# Fitting a nanobody to the PpiC domain of SurA

A proline in a short helical stretch marks this site on the PpiC domain of the chaperone SurA from Methylococcus capsulatus. Side chains from two loops of the starting nanobody, CDR2 and CDR3, gather around its ring.

Target sequence: DREYRLGHILIATPREASPDEVKKARERADRVVKELKAGLDFKDASIRYSDDPQALEGGDLGWRKLSEIPSHIAEVVGGMKDGEVSDPIRSPGGYHIVKMLA

Starting nanobody: EVQLQASGGGLVQAGGSLRLSCAASGSGVSGWGSAWYRQSPGKERELVAKSYQQKSYSADSVKGRFTISNDAAKNTVDLQMNSLKPEDTAVYYCNAIQKFIMQRKSEKVEVWGQGTQVTVSS

Predicted structure:
Amino acid sequence: DREYRLGHILIATPREASPDEVKKARERADRVVKELKAGLDFKDASIRYSDDPQALEGGDLGWRKLSEIPSHIAEVVGGMKDGEVSDPIRSPGGYHIVKMLA
Amino acid sequence: EVQLQASGGGLVQAGGSLRLSCAASGSGVSGWGSAWYRQSPGKERELVAKSYQQKSYSADSVKGRFTISNDAAKNTVDLQMNSLKPEDTAVYYCNAIQKFIMQRKSEKVEVWGQGTQVTVSS
């Protein structure tokens, strides 16, 4: 029943994305992760790079239990340390980048 | 079904202004995020500005010159472009997108409008 506070960035792929479109989206997501690990503030990265509209509010999704998170993201989150930024996580809608805020 | 139509492009001299409009038809896009992108020949489409509710972001290349806004009377999302430069020459596209909902299994929905040409002469 532990709650996690997560930052979120979406790098979207089109519906029925081609392998090339998925590859290009992964490359964009990798560059964002690289910038984050080099010190770019997560809120600023969300505002600048995320395709999700909520990103303009900083990408903070608030407190969530793992049961409230899609399983593929939850598996990554459960292993993360505070302050850690995930590698890109593939979903049908694109690549998710999450940060353990607390 | 939602459809988007971008309009307001044209030819303008450097230093001039244009206002682009993105209109939604059908069921509308109330509560969605909105964005303007542009694409020059031989280049990838790039974000120009985006908005959601009362917050906005503009790309560094246009910051201070372009402003995205909602026009409630016309039900449009507009891009005011000031101090135009030849480098701003591109086809401009608008987009609307629903927010990610973590607990839902439904597919994310986004819609694109047709482009409108902006040409800035020196």
């Amino acid at each position: 029943d532990r709650e996690y506070r997560l930052g979120h960035i979406l790098i979207a792929t089109p519906r029925e994305a081609s392998p090339d479109e998925v590859k290009k989206a992964r490359e964009r997501a990798d560059r964002v992760v690289k910038e984050l690990k080099a010190g770019l503030d997560f809120k600023d990265a969300s505002i600048r790079y995320s395709d999700d509209p909520q990103a303009l509010e900083g990408g903070d999704l608030g407190w969530r239990k793992l049961s409230e998170i899609p399983s593929h993201i939850a598996e990554v989150v459960g292993g993360m340390k505070d302050g850690e930024v995930s590698d890109p996580i593939r979903s049908p809608g694109g690549y998710h980048i999450v940060k353990m805020l607390a | 079904e939602v459809q988007l139509q971008a309009s307001g492009g044209g030819l303008v001299q450097a230093g001039g202004s244009l206002r682009l409009s993105c209109a939604a038809s059908g069921s509308g896009v109330s509560g969605w995020g909105s964005a303007w992108y542009r694409q020059s020949p031989g280049k990838e489409r790039e974000l120009v500005a985006k908005s959601y509710q009362q917050k906005s972001y503009s790309a560094d290349s246009v910051k201070g010159r372009f402003t995205i806004s909602n026009d409630a009377a016309k039900n449009t999302v507009d891009l005011q472009m000031n101090s135009l430069k030849p480098e701003d020459t591109a086809v401009y596209y608008c987009n609307a997108i629903q927010k990610f909902i973590m607990q839902r299994k439904s597919e994310k929905v986004e819609v694109w409008g047709q482009g409108t040409q902006v040409t800035v002469s020196s």

Every complex here is a computed model, and every binding outcome a prediction rather than a measurement. Numbering runs sequentially along each chain, without an antibody scheme.

That proline is target Pro53, initially touched by nanobody Tyr52, Ile97 and Lys99. CDR2 lies along the target from Ile47 to Glu57, while CDR3 reaches the strands bearing target His8, Leu10 and His96. All mutations are in the nanobody, and each trial starts from, and is judged against, the best design so far.

## Trial 1

Lys55 to Leu and Tyr57 to Phe, both in CDR2, are together predicted to boost binding. Both positions keep their target partners: Leu56 and Glu57 for the leucine, Ile47 and Arg48 for the phenylalanine. Nanobody Lys50 adds a hydrogen bond to the target's Arg48 backbone. Less polar side chains may suit this partly greasy surface, though neither mutation can be credited alone. Both are carried forward.

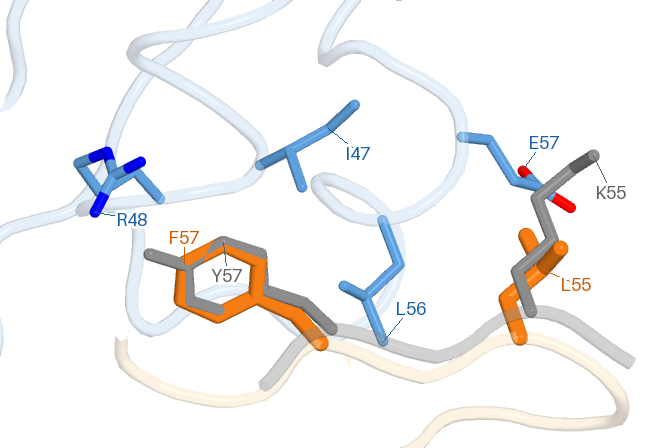
Lys55 to Leu and Tyr57 to Phe, with old side chains gray, new ones orange, and target Ile47, Arg48, Leu56 and Glu57 blue. Only one of the repeated predictions is pictured each time, with dashes for its possible hydrogen bonds; some don't hold up in repeat predictions, and the text doesn't count them.

## Trial 2

With Gln98 to Met and Glu110 to Asn in CDR3, the modelled interface deteriorates. Both positions only graze the target, before and after. The cost may be indirect, since nanobody Phe100 loses its backbone hydrogen bond to target Gln54.

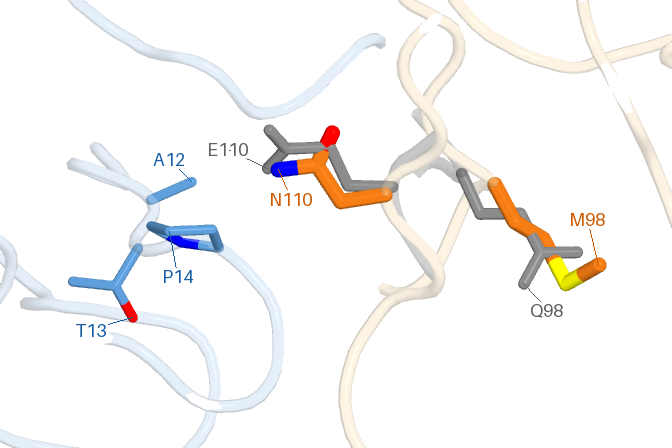
Gln98 to Met and Glu110 to Asn, with target Ala12, Thr13 and Pro14.

## Trial 3

Gly33 to Leu in CDR1 is predicted to diminish binding sharply. Glycine hardly reaches target Pro53, whereas leucine presses against it and Asp51. Meanwhile, nanobody Phe100 loses target His8 and its hydrogen bond to Asp52, suggesting that the added bulk unsettles CDR3.

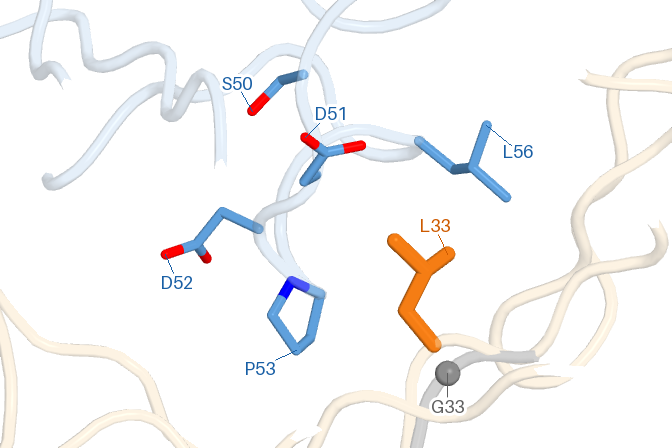
Gly33 to Leu, with target Asp51, Asp52 and Pro53.

## Trial 4

Pairing Phe57 to Asp with Phe100 to Asn makes the modelled interface deteriorate severely. No reliable pose emerges, so the new contacts are unknown. The two rings cover target Ile47, Arg48, His8 and His96 in the parent, surfaces that small polar groups probably fill poorly.

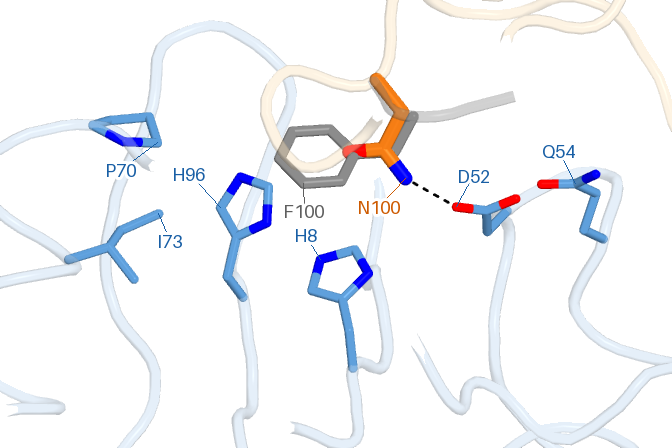
Phe100 to Asn, with target His8, Asp52, Gln54 and His96.

## Trial 5

Tyr52 to Lys plus Phe57 to His is predicted to diminish binding greatly, leaving the nanobody's placement uncertain. A flexible charge replaces the ring over target Pro53 and Gln54, and a more polar ring replaces the one beside target Ile47. Either could be responsible.

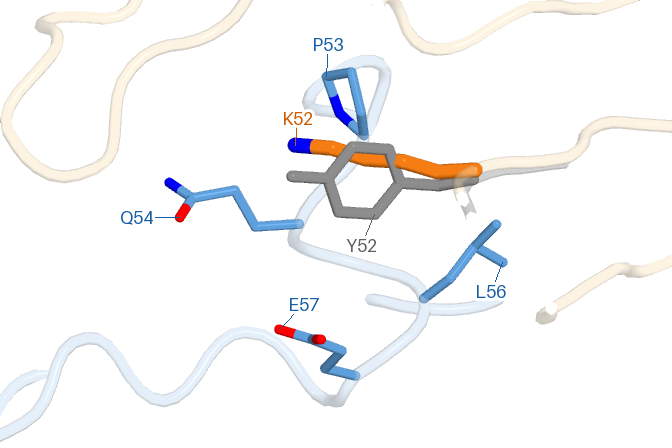
Tyr52 to Lys, laid onto the earlier design's pose, with target Pro53, Gln54 and Leu56.

## Trial 6

Mutate Phe100 to Leu alone, and the modelled interface deteriorates. Leucine touches target Leu10 and Asp52, but gives up His8, His96 and the backbone hydrogen bonds to Asp52 and Gln54. The flat ring likely fits the histidines while holding its own backbone in bonding position.

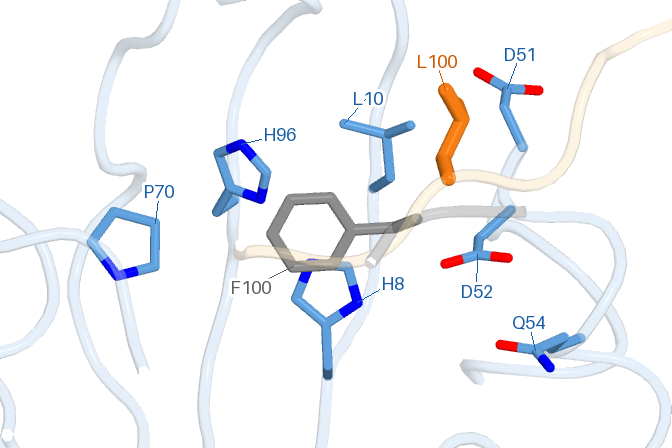
Phe100 to Leu, with target His8, Leu10, Asp52 and His96.

## Trial 7

Ser106 to Trp in CDR3 is predicted to boost binding. Serine has no lasting contact, whereas tryptophan spreads across target Leu10, Ala12 and Gly93. Nanobody Phe100 also gains Leu10 as Lys108 relinquishes it. The small alanine and glycine plausibly leave a shallow nonpolar shelf for the indole. This mutation is kept.

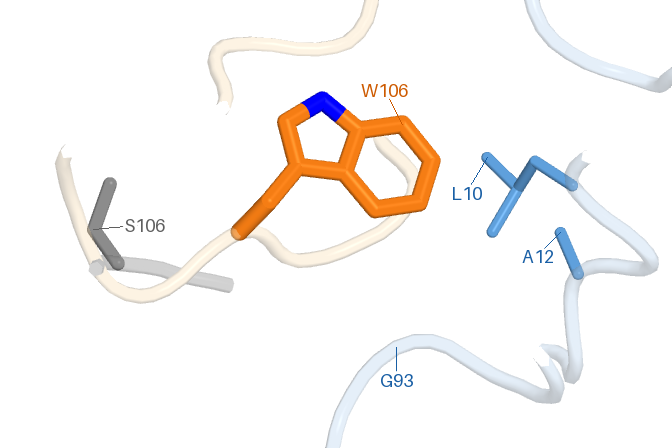
Ser106 to Trp, with target Leu10, Ala12 and Gly93.

## Trial 8

After Phe57 to Tyr and Gln103 to Arg, the modelled interface deteriorates. Tyrosine keeps the same partners, and arginine turns a glancing contact with target Glu68 into packing. However, nanobody Lys50 loses its hydrogen bond to target Arg48, and nanobody Trp106 slips off target Leu10 and Gly93. These losses may outweigh the gain.

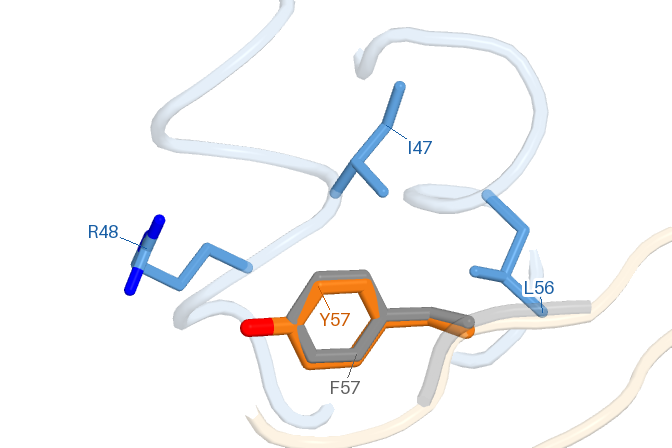
Phe57 to Tyr, with target Ile47, Arg48 and Leu56.

## Trial 9

Gly33 to Leu, now with Ile97 to Val, is predicted to diminish binding steeply. Leucine again meets target Asp51 and Pro53, while the shorter valine largely withdraws from the proline. Nanobody Phe100 loses packing against target Leu10 and Asp52. Trimming a neighbour apparently cannot offset the leucine.

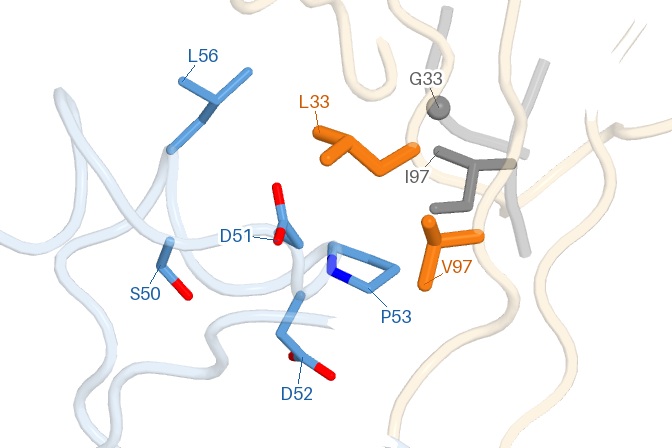
Gly33 to Leu and Ile97 to Val, with target Asp51 and Pro53.

## Trial 10

With Tyr52 to Asp alone, the modelled interface deteriorates drastically, and no dependable arrangement is found. Aspartate is probably too short to replace a ring spanning target Pro53, Gln54 and Leu56, and it brings negative charge toward an already acidic stretch.

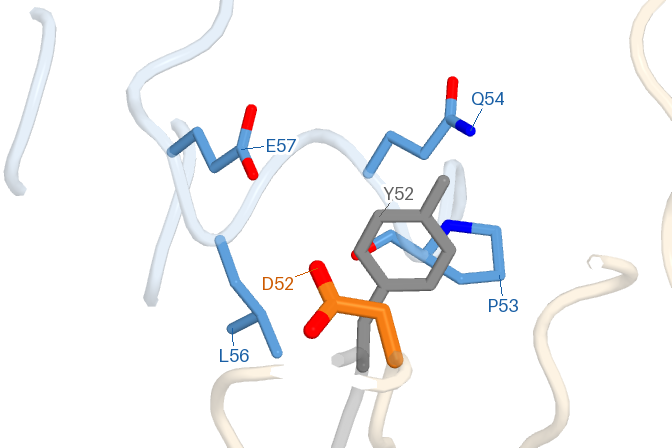
Tyr52 to Asp, with target Pro53, Gln54, Leu56 and Glu57.

## Trial 11

Lys99 to Trp in CDR3 is predicted to diminish binding markedly. Lysine rests on target Gln54; tryptophan instead takes Leu10, Asp52 and Pro53, and the nanobody shifts. Its Phe100 loses target His8, Leu10 and the Asp52 hydrogen bond, as though the adjacent rings compete for space.

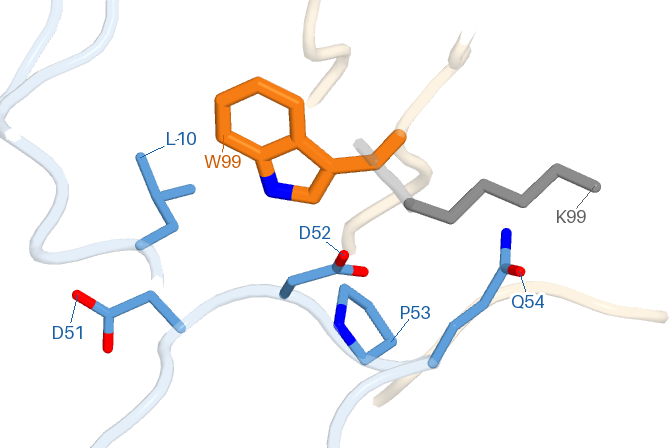
Lys99 to Trp, with target Leu10, Asp52, Pro53 and Gln54.

## Trial 12

Combining Tyr52 to Lys with Phe57 to Tyr makes the modelled interface deteriorate sharply. Lysine retains target Pro53 and Gln54 but misses Leu56. The nanobody moves, and both backbone hydrogen bonds from its Phe100 disappear. The ring at position 52 may help set the docking geometry, though this pair does not isolate it.

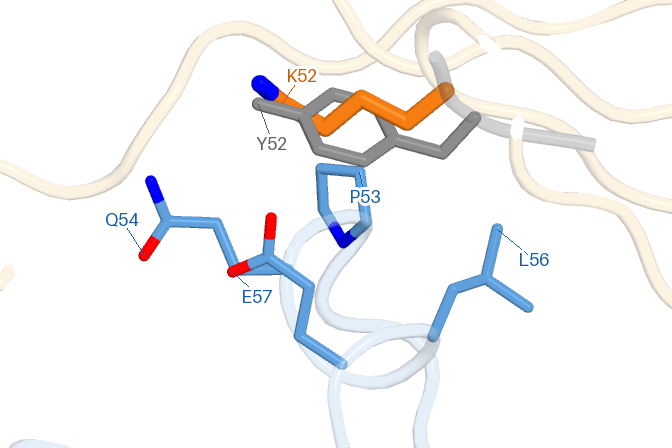
Tyr52 to Lys, with target Pro53, Gln54 and Leu56.

## Trial 13

Together, Lys105 to Arg and Glu107 to Arg in CDR3 are predicted to diminish binding severely, with no trustworthy pose. In the parent, Lys105 has no consistent partner, but Glu107 forms a salt bridge with target Arg15. Reversing that charge is the likelier cause.

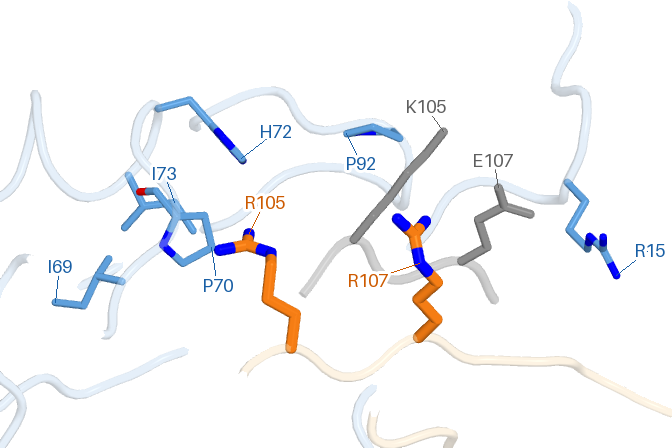
Lys105 to Arg and Glu107 to Arg, laid onto the earlier design's pose, with target Arg15, Pro70 and Pro92.

## Trial 14

With Ser51 to Leu and Tyr52 to Met in CDR2, the modelled interface deteriorates greatly, and the docking becomes uncertain. The original serine only brushes target Leu56. Extra bulk there, or losing the ring over target Pro53, could explain the result.

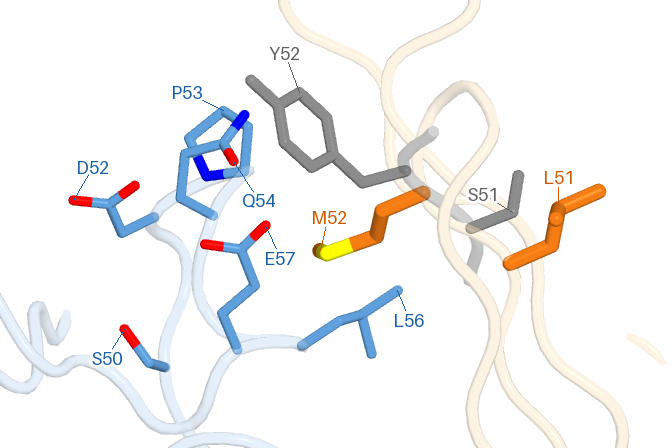
Ser51 to Leu and Tyr52 to Met, with target Pro53, Gln54 and Leu56.

## Trial 15

Gly33 to Ala is predicted to diminish binding drastically. One added methyl near target Pro53 leaves no convincing pose, so contacts cannot supply the reason. Taken with the leucine trials, it suggests a need for glycine's small size or backbone freedom.

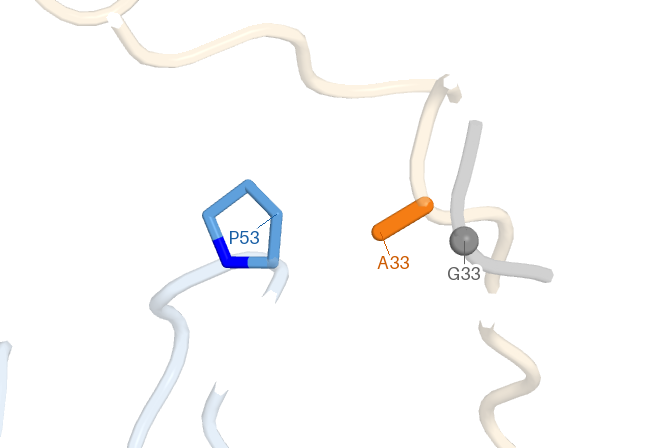
Gly33 to Ala, with target Pro53.

## Trial 16

Following Leu55 to Tyr and Lys108 to Gln, the modelled interface deteriorates steeply. Tyrosine keeps target Leu56 and Glu57, but glutamine only skims target Ala12, where lysine sits snugly. The nanobody repositions, and its Phe100 leaves target His8 and Leu10. Either mutation could drive the movement.

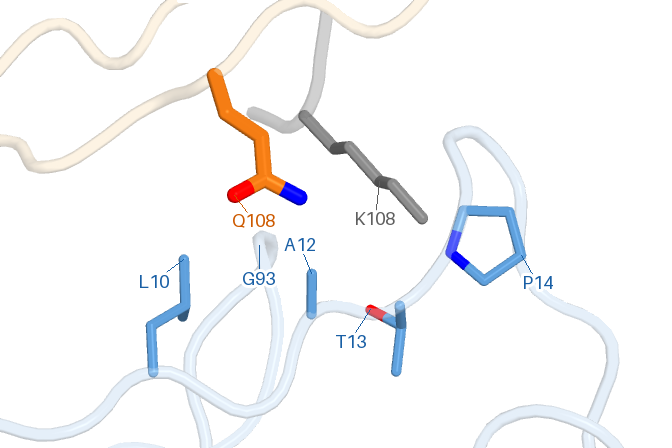
Lys108 to Gln, with target Leu10, Ala12, Thr13 and Gly93.

## What this target wants

The best design overall carries Lys55 to Leu, Tyr57 to Phe and Ser106 to Trp. Its interface is modelled with confidence, and it is predicted to bind far better than the start.

Final nanobody: EVQLQASGGGLVQAGGSLRLSCAASGSGVSGWGSAWYRQSPGKERELVAKSYQQLSFSADSVKGRFTISNDAAKNTVDLQMNSLKPEDTAVYYCNAIQKFIMQRKWEKVEVWGQGTQVTVSS

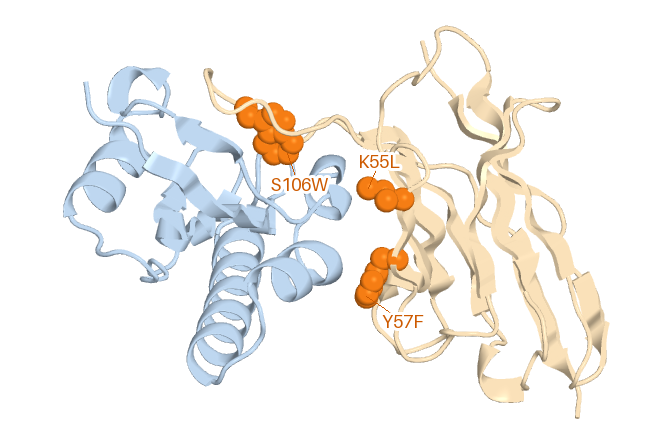
The whole final complex, with the target pale blue, the nanobody pale orange, and side chains that differ from the start as orange spheres.

The predictions favor three aromatic anchors on the nanobody. Tyr52 covers the target's Pro53, Gln54 and Leu56. Phe100 meets the target's His8, Leu10 and His96 while its backbone bonds to Asp52 and Gln54. Trp106 lies across the target's Leu10, Ala12 and Gly93.

Beside these, the models prefer the nanobody's nonpolar Leu55 and Phe57, introduced as a pair. They also retain its charged supports: Lys50 hydrogen-bonding to target backbone, and acidic Asp60 and Glu107 pairing with target Arg48 and Arg15, although Lys50 and Asp60 go untested.

The predictions disfavor enlarging nanobody Gly33, removing the rings at positions 52 or 100, placing tryptophan at 99 and, probably, putting positive charge at 107. Added bulk helps in these models where it covers available surface, but extra contacts do not pay when they come with Phe100 unseated.